Engineer: The target is the hydrogenase assembly protein HupF, and the binder is a 92-residue minibinder.

Target sequence: MCLGIPGRIVEIVDDSFDIAKVEVSGVKRNVSITLVRAEGIAPGDWVLVHVGFAMSKINEQEAMETQKALKLMGDPYTDELAMFHKSQIE

Starting binder: HHFPSHGLSPKELKRMMFLIDNLLKGLGMSVDAAERRLERRISKTENRIKELEASPERGSPRVQREIKDLKPHLNDLQAELSYVRYLKAKQQ

Folding the sequences together gives this model.
Amino acid sequence: MCLGIPGRIVEIVDDSFDIAKVEVSGVKRNVSITLVRAEGIAPGDWVLVHVGFAMSKINEQEAMETQKALKLMGDPYTDELAMFHKSQIE
Amino acid sequence: HHFPSHGLSPKELKRMMFLIDNLLKGLGMSVDAAERRLERRISKTENRIKELEASPERGSPRVQREIKDLKPHLNDLQAELSYVRYLKAKQQ
Repeated sequence: MCLGIPGRIVEIVDDSFDIAKVEVSGVKRNVSITLVRAEGIAPGDWVLVHVGFAMSKINEQEAMETQKALKLMGDPYTDELAMFHKSQIE
Repeated sequence: HHFPSHGLSPKELKRMMFLIDNLLKGLGMSVDAAERRLERRISKTENRIKELEASPERGSPRVQREIKDLKPHLNDLQAELSYVRYLKAKQQ
């Protein structure tokens, strides 16, 4: 599902290449924000991440609701988290 | 009817369908809402690839790397959309 996993922008790693560091459950990975540049991404913002790309900017309420639903499902959450851990933009 | 596999193996398709089915149910998201989300994401990805391919700098290693990374991502989104549309047709 391209819904994605919620992550919080920690910092903008390389503004000219649209790379931001995103944290999910204590794990930090570089993520491309090239698809959400127009939405104005800054540290502290929430995004949905799928396969190394930020897919959309979300507010904190949506992030919490999505995280809760994902955790209740178990395997779908584990699979999305594993894909996040495999991101290669480091 | 069947839906396009977009080159995914039977194992990959089964996993994709499992994840979509469970995410829609778990989030209470309608098939229509999922379809609209996927359409927007596909459009954004297509437009970015077009922008990069039209760039005077498209021959650079950086632009070629970004195009190379975006194309598999687009393929995944297209496969997901095909399945969601299949679900829409079956439920309506």

Where do they meet?

Analyst: Three binder helices cover HupF's N-terminal segment, a largely hydrophobic strand surface, and neighbouring loops and helices. All structures and outcomes here are computed predictions, unconfirmed by experiment.

Engineer: Each candidate makes swaps in the baseline, the best binder so far. What does R41W do in helix 2?

Analyst: Predicted affinity is far higher, and this becomes the baseline. Arg41 hydrogen-bonds to the target's N-terminal backbone and touches its Leu3 and Met55. Tryptophan gives up those bonds, keeps both packing partners, reaches target Leu48 and His50, and hydrogen-bonds to Ser56. Its broad ring probably covers this hydrophobic surface better.

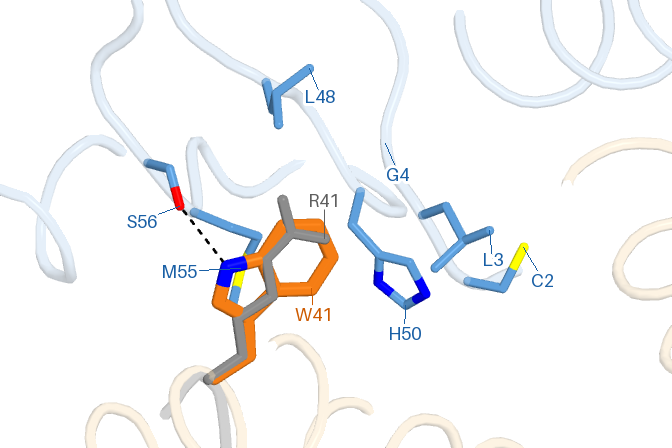
R41W near target Leu3, Leu48, His50, Met55 and Ser56, with the old side chain gray, the new orange and target residues blue. The close-ups each come from a single predicted structure, whose polar contacts are dashed; a bond that most other predictions lack is treated as absent in the text.

Engineer: And E80A, in helix 3?

Analyst: It lowers predicted affinity, so glutamate stays. Binder Glu80 hydrogen-bonds to target His50 and the backbone of Met1 and Cys2. Alanine only touches Cys2, suggesting those polar links matter.

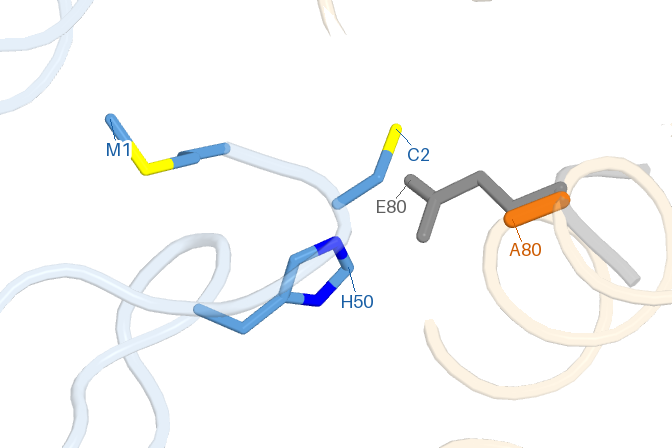
E80A beside target Met1, Cys2 and His50.

Engineer: How about H73Y, on the same helix?

Analyst: Predicted affinity is lower, and the swap is dropped. Tyrosine keeps histidine's contacts with target His50, Phe53 and Met55, adding Val51 and a backbone hydrogen bond. However, binder Trp41 loses target Leu48, so the larger ring may disturb nearby packing.

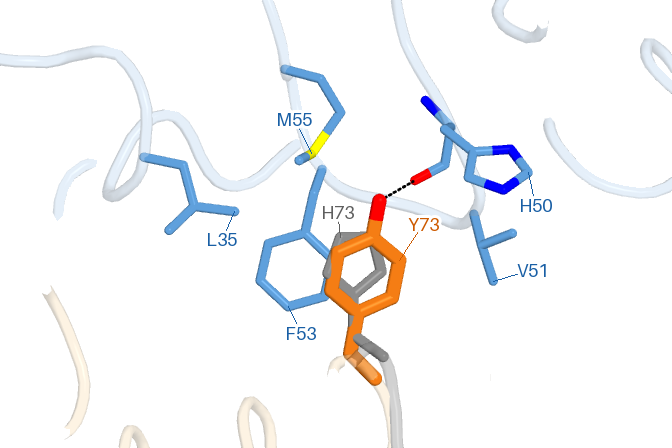
H73Y with target His50, Val51, Phe53 and Met55.

Engineer: What happens with A34S, in helix 2?

Analyst: Predicted affinity is about the same, so the baseline stands. Alanine grazes target Leu3, while serine has no lasting partner. The binder shifts position, and contacts gained and lost elsewhere may cancel.

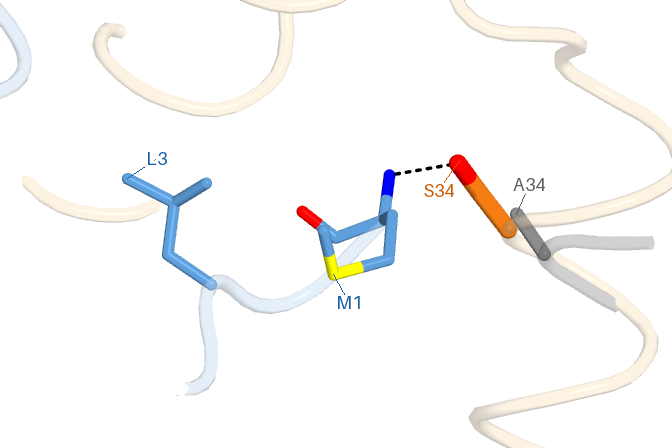
A34S near target Met1 and Leu3.

Engineer: And L23Y, in helix 1?

Analyst: This candidate has higher predicted affinity and becomes the baseline. Tyrosine trades leucine's contacts with target Met1 and Met73 for Gly4 and Leu70, and hydrogen-bonds to the target backbone at Leu3 and Gly4. A ring with a polar tip seems suited to exposed backbone amid hydrophobic side chains.

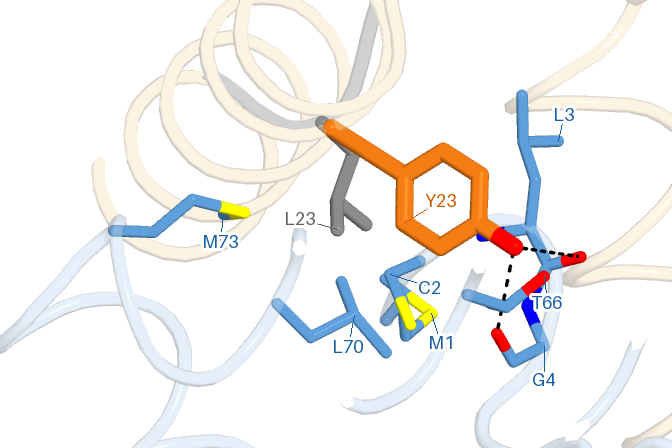
L23Y among target Cys2, Leu3, Gly4, Leu70 and Met73.

Engineer: What does H73L do?

Analyst: It leaves predicted affinity essentially unchanged and is set aside. Leucine, like histidine, lies against target Phe53 and Met55, exchanging His50 for Val51. Those partners apparently do not require a ring.

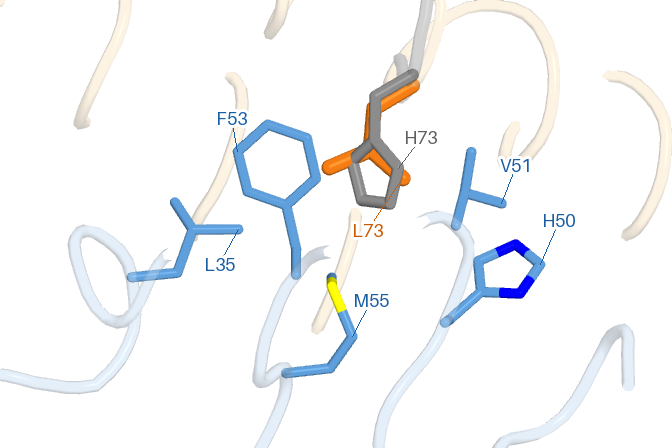
H73L with target His50, Val51, Phe53 and Met55.

Engineer: How does W41M fare?

Analyst: Predicted affinity is far lower, so tryptophan stays. Methionine retains target Met55 but loses Leu3, Leu48, His50 and the Ser56 hydrogen bond. Although hydrophobic, its slim, flexible chain probably cannot span the patch.

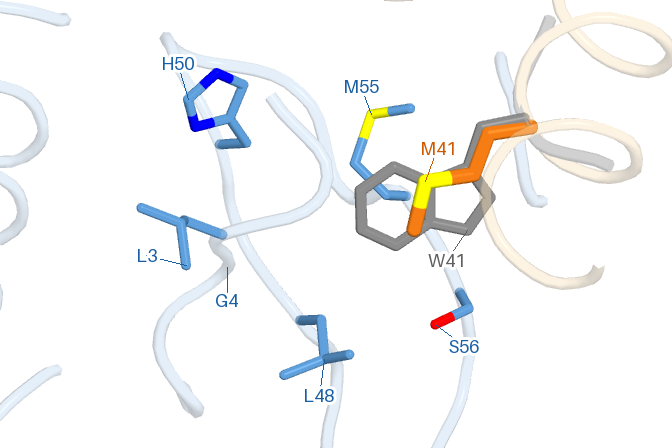
W41M facing target Leu3, Leu48, His50, Met55 and Ser56.

Engineer: What about L19W, in helix 1?

Analyst: Predicted affinity hardly moves, and the baseline holds. Leucine touches target Met1 and Pro76. Tryptophan also reaches target residues including Ile5, Met73 and Tyr77, and hydrogen-bonds to the Cys2 backbone. The contacts do not explain why this brings no gain.

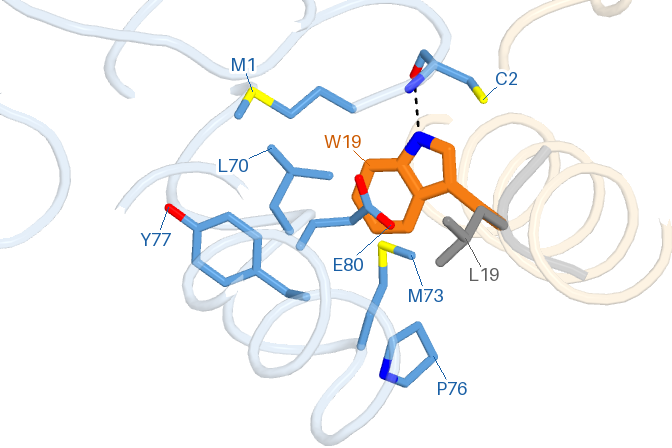
L19W among target Met1, Cys2, Met73, Pro76 and Tyr77.

Engineer: And W41Y?

Analyst: That gives much lower predicted affinity and is discarded. Tyrosine preserves contact with target Met55 and the Ser56 hydrogen bond, but misses Leu3, Leu48 and His50. This points to the breadth of tryptophan's double ring as the useful feature.

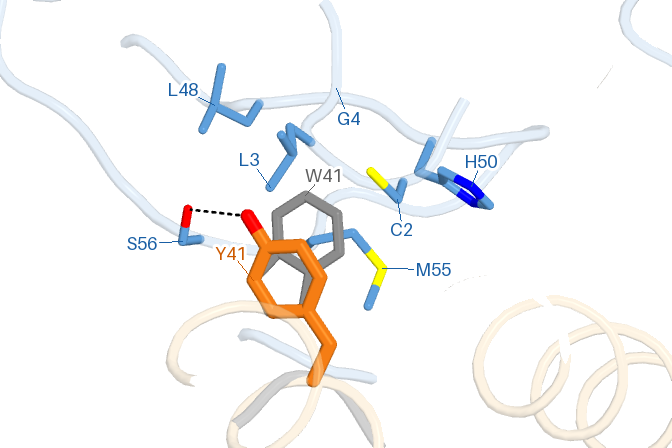
W41Y facing target Leu3, Leu48, His50, Met55 and Ser56.

Engineer: What comes of L27N+M29W+E66Y?

Analyst: Predicted affinity is far lower, and none is kept. In helix 1, Leu27 rests against target Thr66, Ala69 and Leu70, which asparagine only skims. In the binder's loop, Met29 brushes target Leu3, whereas tryptophan finds no stable partner. In helix 3, Tyr66 replaces glutamate's hydrogen bond to target Thr34 with packing and a backbone bond at Phe17. Losing leucine's hydrophobic packing is a plausible cause, but the effects cannot be separated.

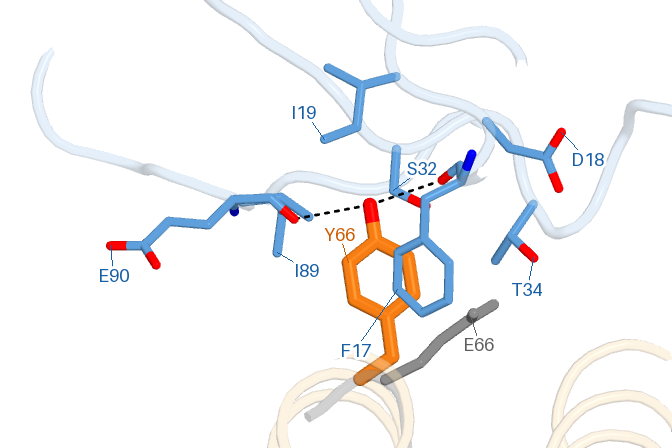
E66Y near target Phe17, Asp18 and Thr34.

Engineer: And E66L alone?

Analyst: Predicted affinity is similar, so glutamate remains. Leucine loses the hydrogen bond to target Thr34 but removes a negative charge near target Asp18. Relieving that repulsion may offset the lost bond.

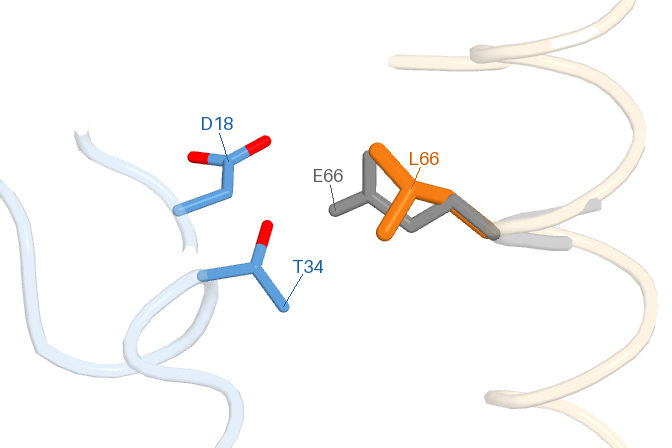
E66L beside target Asp18 and Thr34.

Engineer: What comes of L19W+G26A+H73L?

Analyst: Predicted affinity is higher, and all three enter the baseline. Trp19 again hydrogen-bonds to the target's Cys2 backbone and spreads across Ile5, Met73, Pro76 and Tyr77. Ala26 in helix 1, like glycine, only grazes target Ala69 and Met73, though alanine generally favors a helix. Leu73 keeps histidine's target partners His50, Phe53 and Met55. L19W and H73L are each neutral alone, and G26A is not isolated, so no single swap earns the credit.

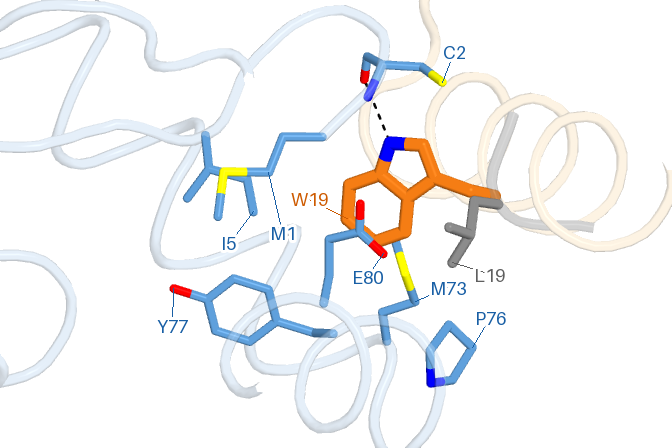
L19W with target Cys2, Ile5, Met73, Pro76 and Tyr77.

Engineer: How does A34R fare?

Analyst: Predicted affinity comes out lower, so alanine stays. Both side chains touch target Leu3, but binder Trp19 and Ile20 lose target Cys2, and Trp19's backbone bond moves to Leu3. Arginine's bulk may displace the target's N-terminal segment.

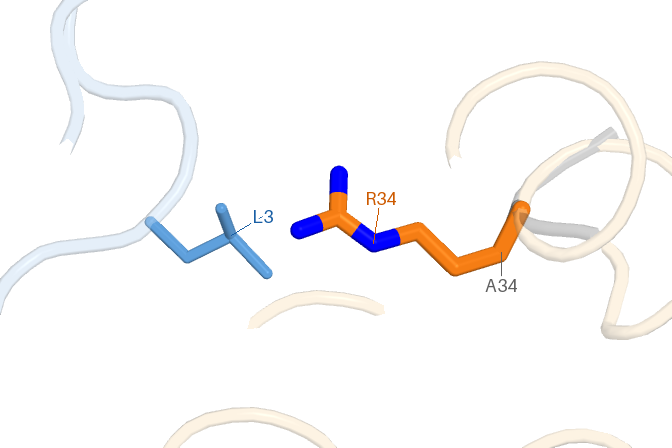
A34R beside target Leu3.

Engineer: What about R48Y, in helix 2?

Analyst: There is little change in predicted affinity, and the baseline stands. Arginine forms a salt bridge with target Asp18, hydrogen-bonds to Thr34 and touches Leu35. Tyrosine simply rests against the latter two, so the polar bonds look dispensable.

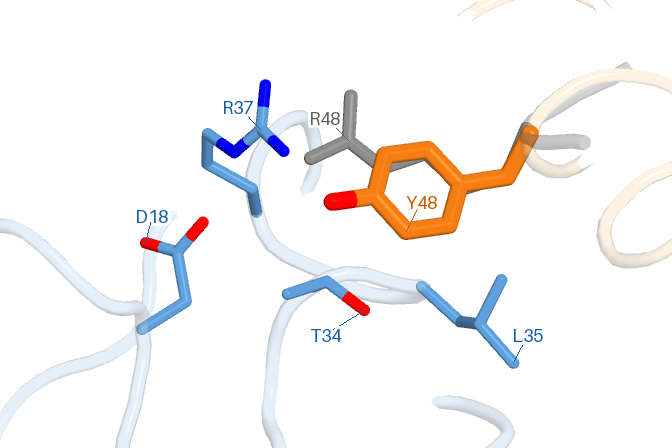
R48Y near target Asp18, Thr34, Leu35 and Arg37.

Engineer: And R48G?

Analyst: Predicted affinity is again about level, and arginine remains. Glycine keeps only a faint contact with target Leu35, suggesting that even packing here adds little.

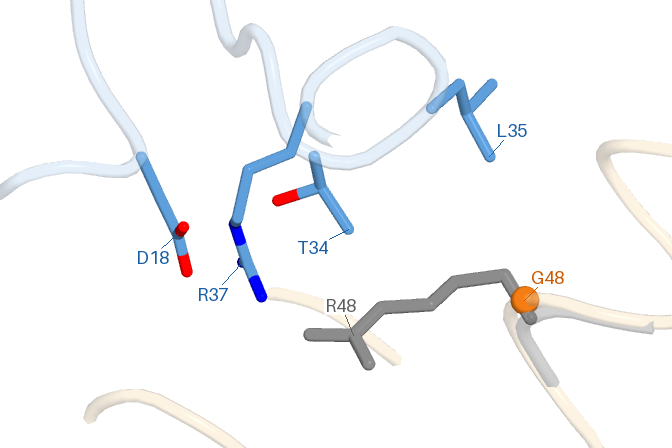
R48G near target Asp18, Thr34, Leu35 and Arg37.

Engineer: What does K44R do, on that same helix?

Analyst: It makes no real difference to predicted affinity, so lysine stays. Both positive side chains pair with target Glu39 and hydrogen-bond to the Met55 backbone, which probably makes them interchangeable.

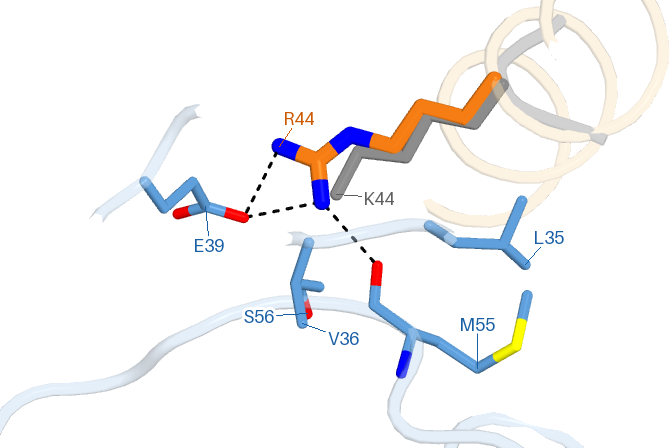
K44R with target Glu39 and Met55.

Engineer: Which candidate ranks highest overall?

Analyst: The one carrying L19W+L23Y+G26A+R41W+H73L. Its predicted affinity is far higher than the starting binder's, and its interface is modelled with confidence.

Final binder: HHFPSHGLSPKELKRMMFWIDNYLKALGMSVDAAERRLERWISKTENRIKELEASPERGSPRVQREIKDLKPLLNDLQAELSYVRYLKAKQQ

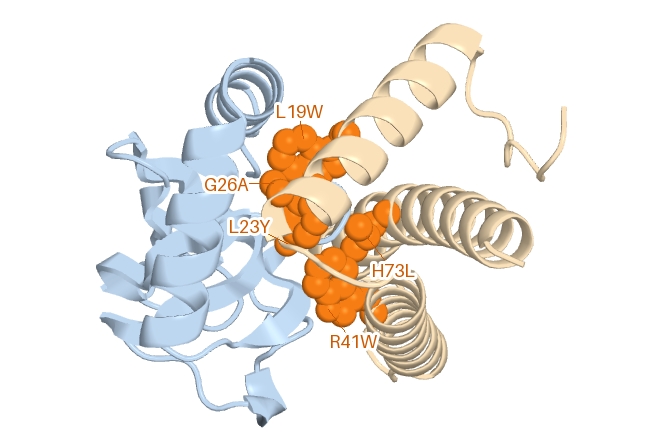
The final complex, with the target pale blue, the binder pale orange and side chains that differ from the start as orange spheres.

Engineer: So what does HupF want from a binder?

Analyst: The predictions favor hydrophobic packing around its N-terminal segment, together with hydrogen bonds to that segment's backbone. The strongest preference is tryptophan at binder position 41, spanning target Leu3, Leu48 and Met55. They also favor tyrosine at 23 for its backbone bonds, glutamate at 80 to reach target His50, and binder Trp19, Ala26 and Leu73 as a set. Leucine at 27 may matter too, though the evidence is indirect.

Binder positions 48 and 66 are more forgiving, and 44 accepts lysine or arginine. The predictions disfavor arginine, methionine or tyrosine at 41, alanine at 80, tyrosine at 73, arginine at 34 and the combination L27N+M29W+E66Y. Extra contacts alone do not ensure higher predicted affinity, especially when a larger side chain costs its neighbours theirs.